# Swapping side chains on a nanobody against a DUF559 protein

The target is a DUF559 domain-containing protein from a Desulfurellales bacterium: MNDKADHFAAAWRIWAPAGVLPPEREFRFHYARKWRFDFAWPSRSVAVEVEGNAWHVRGGGRHMRDEDLEKYNAAAMAGWRILRFSPGMLRRQPDVCVGYVLVTLGVTP

The starting nanobody, numbered sequentially along its chain: QVQLVESGGGLVQVGGSLRLSCVVSGSNFIIYSVGWYRQAPGKRREMVADISFIGETTYAGSVKGRFTISRDNAKKTSYLQMNNVKPEDTGVYYCRLTYDTAYWGQGTQVTVSS

The two are predicted to dock like this:
Amino acid sequence: MNDKADHFAAAWRIWAPAGVLPPEREFRFHYARKWRFDFAWPSRSVAVEVEGNAWHVRGGGRHMRDEDLEKYNAAAMAGWRILRFSPGMLRRQPDVCVGYVLVTLGVTP
Amino acid sequence: QVQLVESGGGLVQVGGSLRLSCVVSGSNFIIYSVGWYRQAPGKRREMVADISFIGETTYAGSVKGRFTISRDNAKKTSYLQMNNVKPEDTGVYYCRLTYDTAYWGQGTQVTVSS
Repeated sequence: MNDKADHFAAAWRIWAPAGVLPPEREFRFHYARKWRFDFAWPSRSVAVEVEGNAWHVRGGGRHMRDEDLEKYNAAAMAGWRILRFSPGMLRRQPDVCVGYVLVTLGVTP
Repeated sequence: QVQLVESGGGLVQVGGSLRLSCVVSGSNFIIYSVGWYRQAPGKRREMVADISFIGETTYAGSVKGRFTISRDNAKKTSYLQMNNVKPEDTGVYYCRLTYDTAYWGQGTQVTVSS
């Protein structure tokens, strides 16, 4: 369980309007690689990544960065629009974070 | 259906302060930009202030430094704080929501007297 992603799930429960399709969690988007999005709306090719663990800087540096770049390039080539939030953004302005997603999904009243 | 209700208008003396509110119902509010506009008798409706869904603000030159727009997404409300008001601030004040189409309130009268 990615507890940083739980911050987004909580923000979504509070701020998303009724009737908007909920995201799928831990969505595998690639036919061969084990890459996942923390959250996805596959019918709209929109995804959310909560960046805290993805950009972890423990010992040794940032070599996950190359695989992360490959993942995000593959997602872009497949037409995904990926929104990235930090736990801090989700804590300070959960409503704004959900707003970014809703605008990207094209939600109307 | 989306509805906007302005309140807080009234009489205010030159140099005084007034706070307008725009309460929104029937929408998810958080995706909208909110604008405040005003119309004096015989004049065109003009933009006063705007706040985007992420909180970025824009002001007409005539009110910059005197008026402050804000929003409270939990209350689905925008505020226009009017300080150091001048006679030219007299008019009907409208809030406007914008995303794909524009929605307007019915307006609230502000009258600045000496």

Every structure and every effect on binding described here comes from computation, not experiment.

## 1. What does I31D do to the bound state?

It is predicted to destabilise it. The swap replaces a hydrophobic CDR1 side chain with a small, charged one. Neither this mutant nor the starting design settles into a reliable pose, so contacts cannot explain the drop. The starting design remains the reference, the design each mutant is built from and compared with.

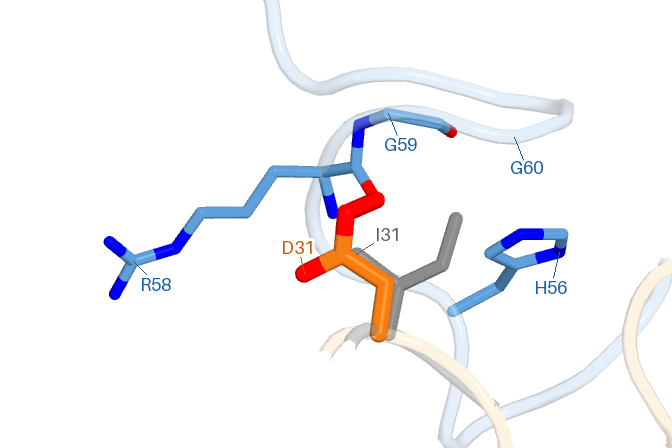
I31D near target His56, Arg58, Gly59 and Gly60, with the old binder laid onto the new pose, the old side chain gray, the new one orange and target residues blue. In every panel, a dashed line is a polar contact in that particular model; some don't hold up in repeat predictions, and the text doesn't count them.

## 2. What is the expected effect of F53L on binding?

It is expected to diminish binding. Leucine keeps this CDR2 position hydrophobic but gives up the aromatic ring. With both poses uncertain, we cannot say which contacts matter. Phe53 stays.

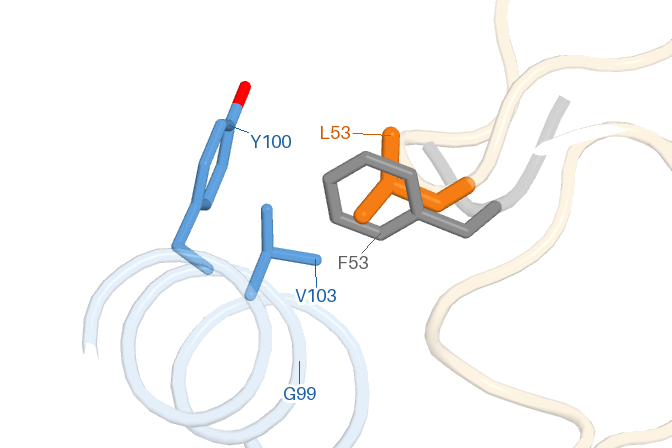
F53L with target Gly99, Tyr100 and Val103.

## 3. How does G55L affect affinity?

Predicted affinity increases, and a credible pose emerges. Glycine offers no side chain at this CDR2 position, whereas Leu55 rests against Val96 on a target helix. That hydrophobic contact probably helps anchor the loop. G55L joins the reference.

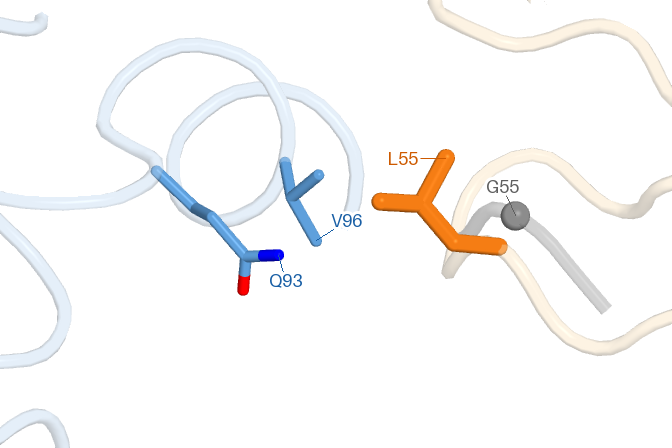
G55L with target Gln93 and Val96.

## 4. How is binding affected by Y32A+Y99F?

Hardly at all, in the prediction. In CDR1, the binder's Tyr32 touches target Pro109, a contact that alanine loses. In CDR3, its Tyr99 lies against target Val103 and Val107 and hydrogen-bonds to the Val107 backbone. Phenylalanine, lacking the hydroxyl, meets Pro109 instead.

The binder's Ile31 also picks up target Gly99 and Val107, so gains and losses may cancel. Neither swap is kept.

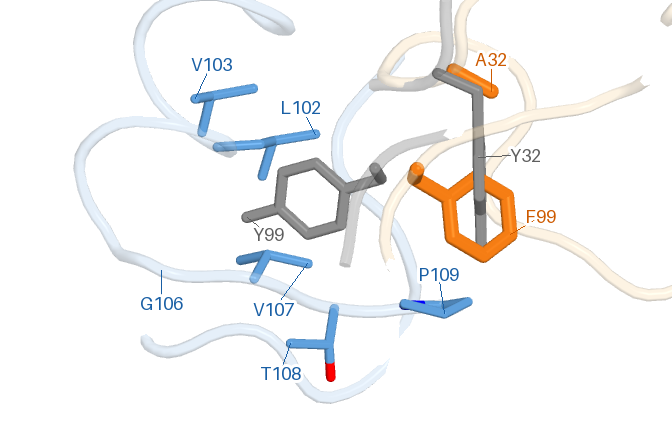
Y32A+Y99F with target Val103, Val107 and Pro109.

## 5. Could F53L give the Leu55 design a tighter hold?

No, the modelled hold is far looser. In this reference, Phe53 covers Gly99, Tyr100 and Val103 of the target helix, while the leucine mutant has no dependable pose. A glycine leaves room on a helix surface, and a broad ring plausibly fills it better than leucine can. Phe53 is retained.

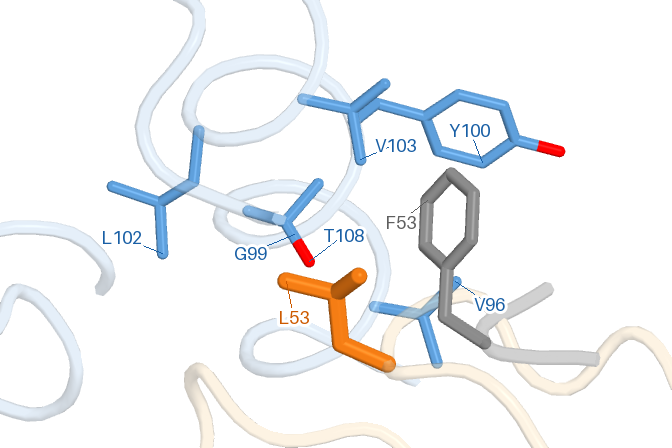
F53L with target Val96, Gly99, Tyr100 and Val103.

## 6. Is Y32V likely to make the binder stickier?

Yes, it is predicted to be stickier. Valine keeps tyrosine's contact with target Pro109 using much less bulk. Nearby, the binder's Asn28 gains target Pro109, Ile30 gains Val98 and Ile31 gains Gly99.

There are costs: Phe53 leaves target Tyr100, and the binder's Tyr99 loses Val103 and its hydrogen bond to Val107. The smaller residue may let CDR1 sit closer, outweighing those losses. Y32V is carried forward.

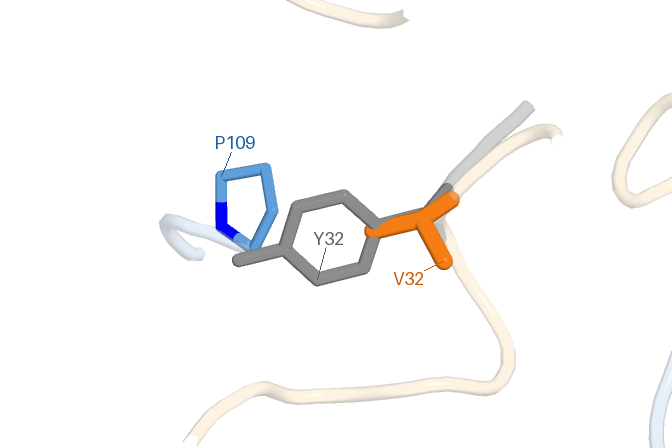
Y32V with target Pro109.

## 7. What impact does S27G+F53M have on the bound state?

The modelled complex is strongly destabilised. Ser27 in CDR1 only grazes target Pro109, and glycine makes no lasting contact. Met53 reaches target Gly99 and Val103, just as Phe53 does.

Elsewhere, target Gly99 trades the binder's Ile31 for Ile30, Ile31 meets target Thr108, and the binder's Tyr99 regains its hydrogen bond. These shifts don't explain so large a drop. Added flexibility from either swap might, but the two cannot be separated, and both are dropped.

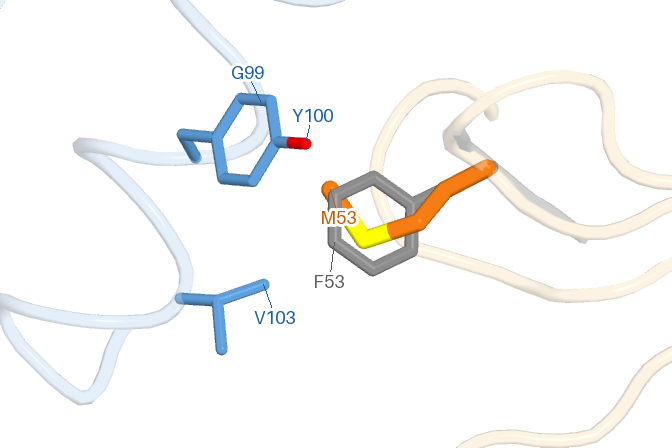
The F53M swap with target Gly99, Tyr100 and Val103.

## 8. What should we expect from N28F?

Weaker binding is expected. Asn28 in CDR1 sits against target Pro17 and Pro109 and hydrogen-bonds to the Thr108 backbone. Phenylalanine lies along Val107, Thr108 and Pro109, but loses Pro17 and the bond.

The binder's Ile31 also loses target Val107, and Val32 loses Pro109. Phe53 recovers target Tyr100 and the binder's Tyr99 its hydrogen bond, apparently not enough to compensate. A small polar side chain seems to suit this exposed backbone better, and Asn28 stays.

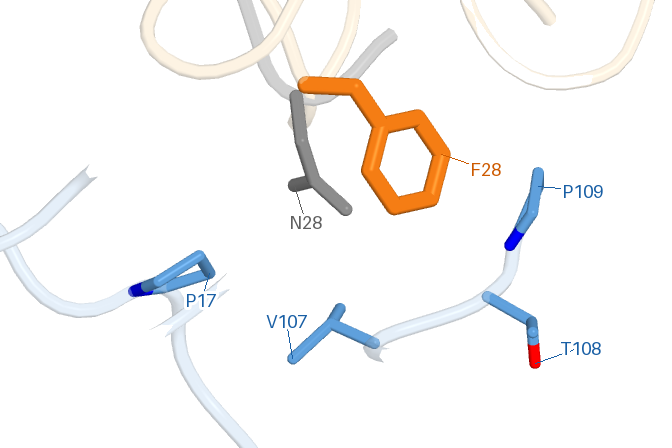
N28F with target Pro17, Val107, Thr108 and Pro109.

## 9. What happens to affinity with N28T+F53L?

Computed affinity falls sharply, leaving no trustworthy pose. Threonine is polar but shorter than asparagine, and may not reach the backbone of target Thr108. Leucine removes the ring over target Gly99 and Val103. F53L has already done damage alone, so this mutant says little about Thr28. The reference is unchanged.

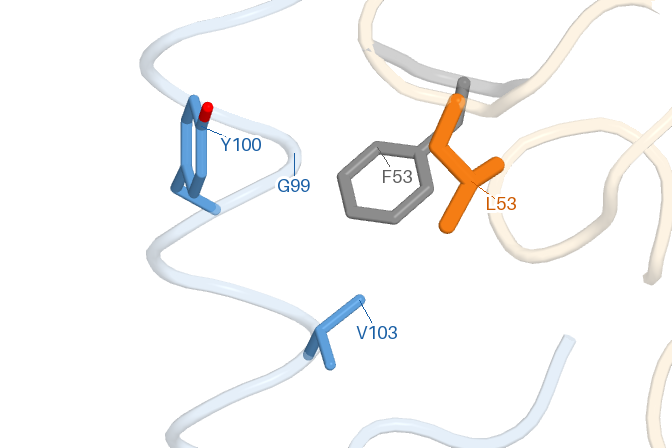
The F53L swap with target Gly99, Tyr100 and Val103, the mutant laid onto the earlier pose.

## 10. How does binding respond to I30V+I54T?

Very negatively, according to the prediction, and the pose becomes uncertain. Ile30 in CDR1 nestles against target Trp15, Val98 and Leu102, while Ile54 in CDR2 meets Val96 and Tyr100. Both swaps shrink a side chain on a hydrophobic surface, and threonine adds a hydroxyl. Either could be responsible, and neither is kept.

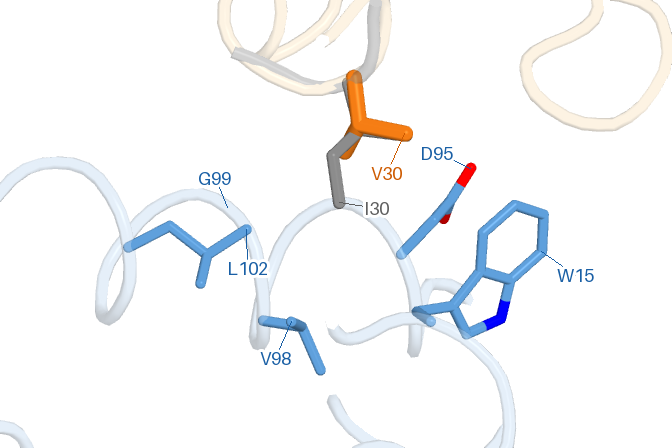
The I30V swap with target Trp15, Val98 and Leu102, the mutant laid onto the earlier pose.

## 11. Could S27M+I30R tighten the hold?

No, the predicted hold is much looser, with no clear pose. Methionine replaces a serine at the rim, while arginine brings a long, charged side chain to target Trp15, Val98 and Leu102. The cost of burying that charge makes Arg30 the likelier cause, though it is not tested alone. Both swaps are discarded.

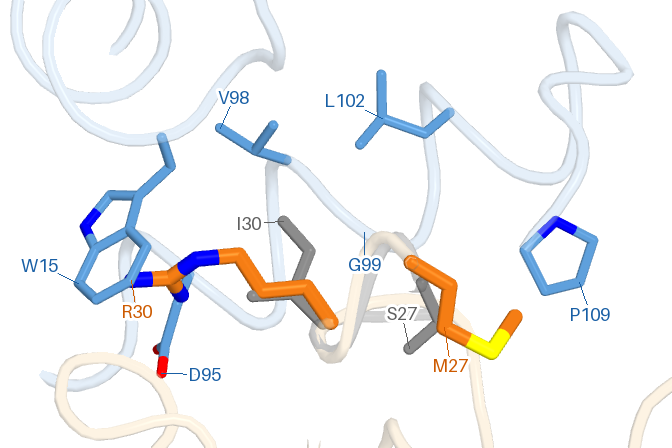
S27M+I30R with target Trp15, Val98, Leu102 and Pro109, the mutant laid onto the earlier pose.

## 12. Is I31G likely to add stickiness?

No, the mutant is predicted to be far less sticky and has no settled pose. Ile31 bridges the target's helix, at Gly99, Leu102 and Val103, and its tail, at Val107 and Pro109. Glycine presumably leaves that hollow empty and loosens CDR1 too. Ile31 stays.

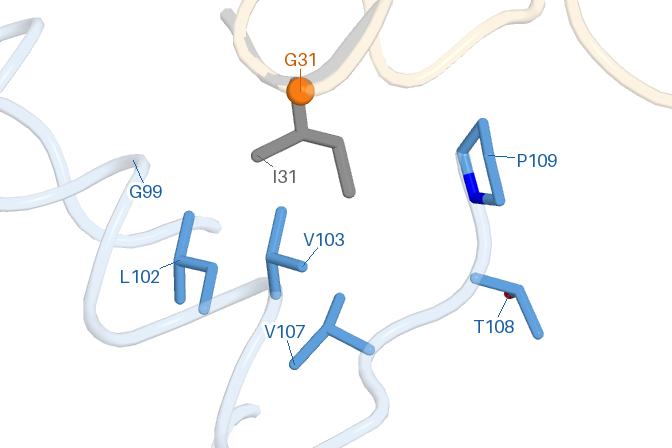
I31G with target Gly99, Leu102, Val103, Val107 and Pro109, the mutant laid onto the earlier pose.

## 13. How does the bound state fare with N28D?

It is greatly destabilised in the model, and no reliable pose remains. Aspartate has nearly asparagine's shape, but is negatively charged and cannot donate a side-chain hydrogen bond. That could break the link to the backbone of target Thr108 and leave a charge unpaired beside Pro17 and Pro109. Asn28 is retained.

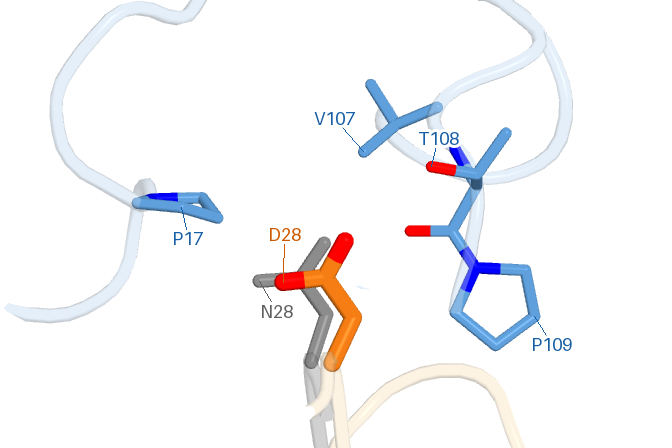
N28D with target Pro17, Val107, Thr108 and Pro109, the mutant laid onto the earlier pose.

## 14. What effect is S27L+Y99F expected to have?

It is expected to enhance binding. Leu27 merely brushes target Pro109, as serine does. The binder's Tyr99 has no stable contact in this reference, whereas Phe99 settles against Pro109. Meanwhile, Ile30 loses target Val98.

Aromatic rings pair well with proline, making Phe99 a plausible source of the gain. However, neither swap is tested alone, and Y99F brought no net gain alongside Y32A. Both S27L and Y99F join the reference.

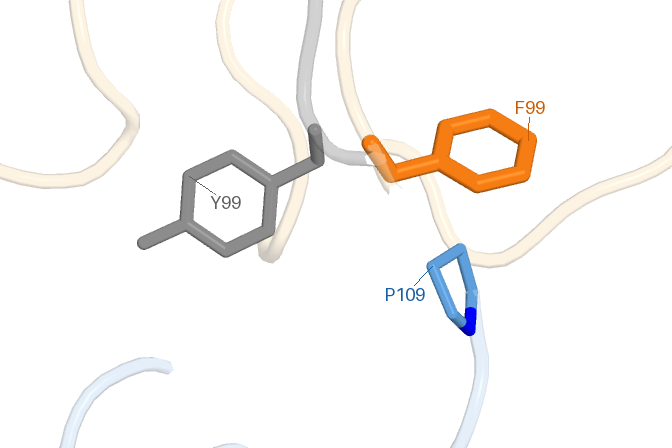
The Y99F swap with target Pro109.

## 15. How does F99L change affinity?

Predicted affinity decreases steeply, and the pose is no longer dependable. Leucine is still hydrophobic, but lacks the flat face that the binder's Phe99 offers target Pro109. This suggests that the ring itself matters, and Phe99 stays.

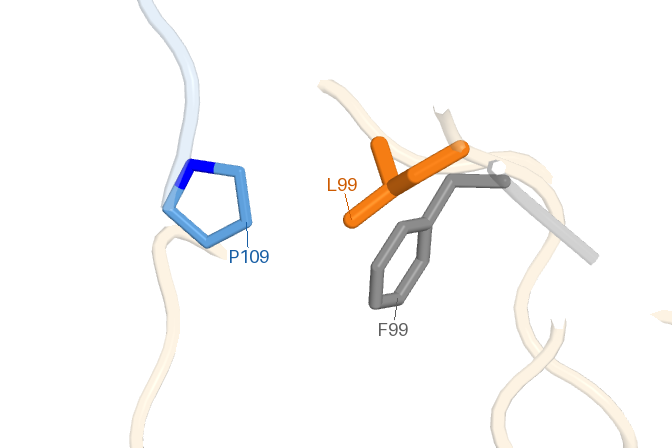
F99L with target Pro109.

## 16. How is binding affected by I31N?

Very negatively in the model, which finds no convincing pose. Asparagine is not far from isoleucine in size, but its amide needs hydrogen-bond partners that the side chains of target Leu102, Val103 and Val107 cannot supply. That mismatch is the probable cause, and the swap is dropped.

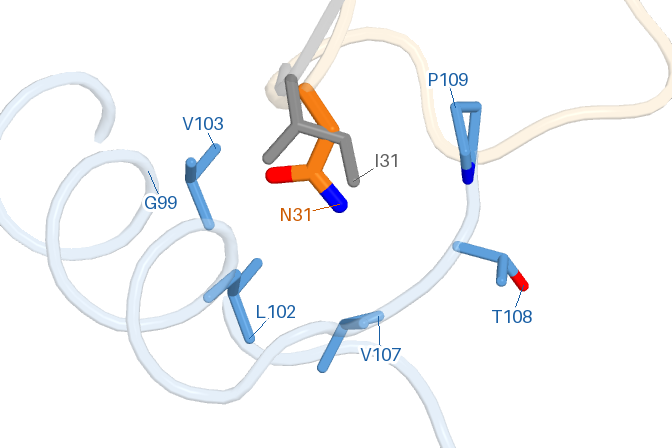
I31N with target Gly99, Leu102, Val103, Val107 and Pro109, the mutant laid onto the earlier pose.

## 17. Could I31Y give a tighter hold?

No, the computed hold is far looser and the pose is in doubt. Tyrosine offers more surface than isoleucine, but its long, rigid ring may be too much for the hollow between the target's helix and tail. The reference keeps Ile31.

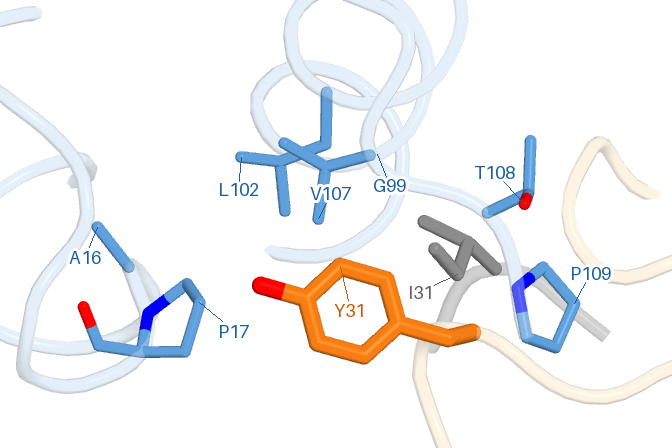
I31Y with target Pro17, Gly99, Leu102, Val107 and Pro109.

## 18. Is I30D likely to make the binder stickier?

No, it is predicted to be much less sticky, with no firm pose. Aspartate replaces Ile30's hydrophobic contact with target Trp15 and Leu102 by a charge that prefers water. Together with the mutant carrying Arg30, this suggests that neither charge suits the patch. Ile30 stays.

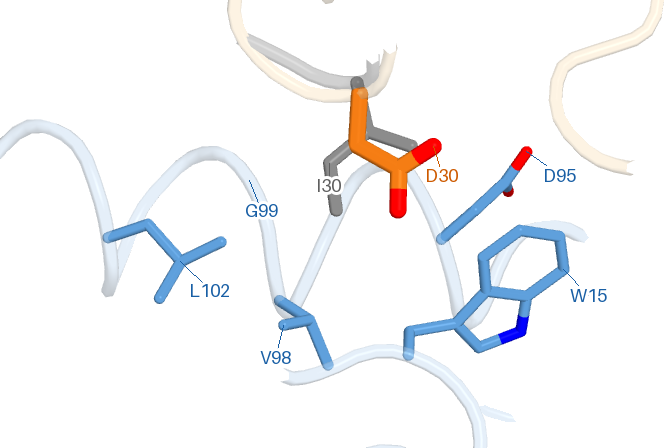
I30D with target Trp15, Asp95, Val98 and Leu102, the mutant laid onto the earlier pose.

## 19. What does I31M do to the bound state?

It is predicted to destabilise it severely, again leaving the pose unresolved. Methionine is hydrophobic and close to isoleucine in volume, but unbranched and more flexible. The hollow around target Leu102, Val103 and Val107 therefore seems to select for shape as well as greasiness. The swap is not kept.

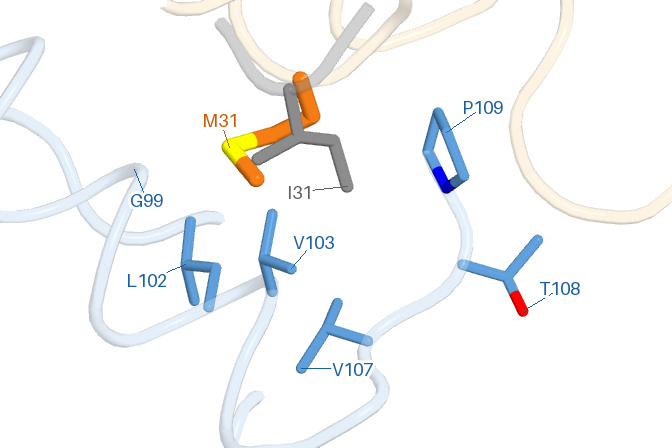
I31M with target Gly99, Leu102, Val103, Val107 and Pro109.

## What this target wants from a binder

The best design carries S27L+Y32V+G55L+Y99F. Its predicted binding is far better than the starting design's, although its modelled interface is only moderately certain.

Its sequence is: QVQLVESGGGLVQVGGSLRLSCVVSGLNFIIVSVGWYRQAPGKRREMVADISFILETTYAGSVKGRFTISRDNAKKTSYLQMNNVKPEDTGVYYCRLTFDTAYWGQGTQVTVSS

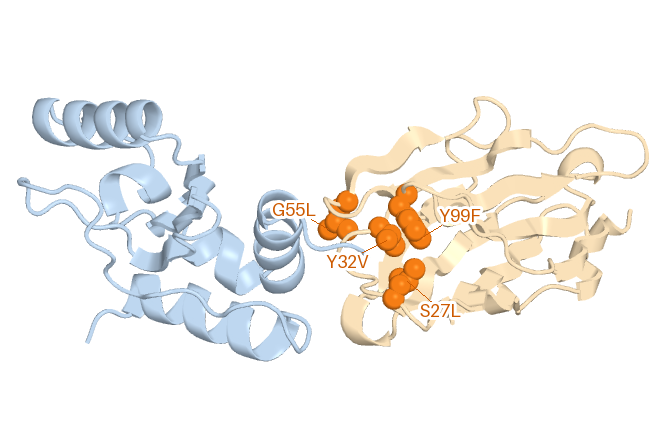
The whole final complex, with the target pale blue, the binder pale orange and side chains that differ from the start as orange spheres.

The predictions favor a mostly hydrophobic surface fitted to the target's helix from Asp95 to Val103 and the tail beyond it. In CDR1, they favor a compact, branched Ile31 between helix and tail, and an uncharged, hydrophobic Ile30 against target Trp15 and Leu102. Asn28 supplies a neutral amide for the backbone of target Thr108.

In CDR2, they favor an aromatic Phe53 over target Gly99 and Val103, with Ile54 and Leu55 covering Val96. Target Pro109 is best served by the binder's small Val32 and aromatic Phe99. Framework Asn73 touches target Trp15 and hydrogen-bonds to Asp95, but is never varied, and Leu27's own contribution is unknown.

The predictions argue against charge at binder positions 28, 30 and 31, a bulky ring at 28 or 31, and leucine in place of the rings at 53 and 99. Even a conservative-looking swap can be costly here, and every replacement tried for Ile31 weakens predicted binding.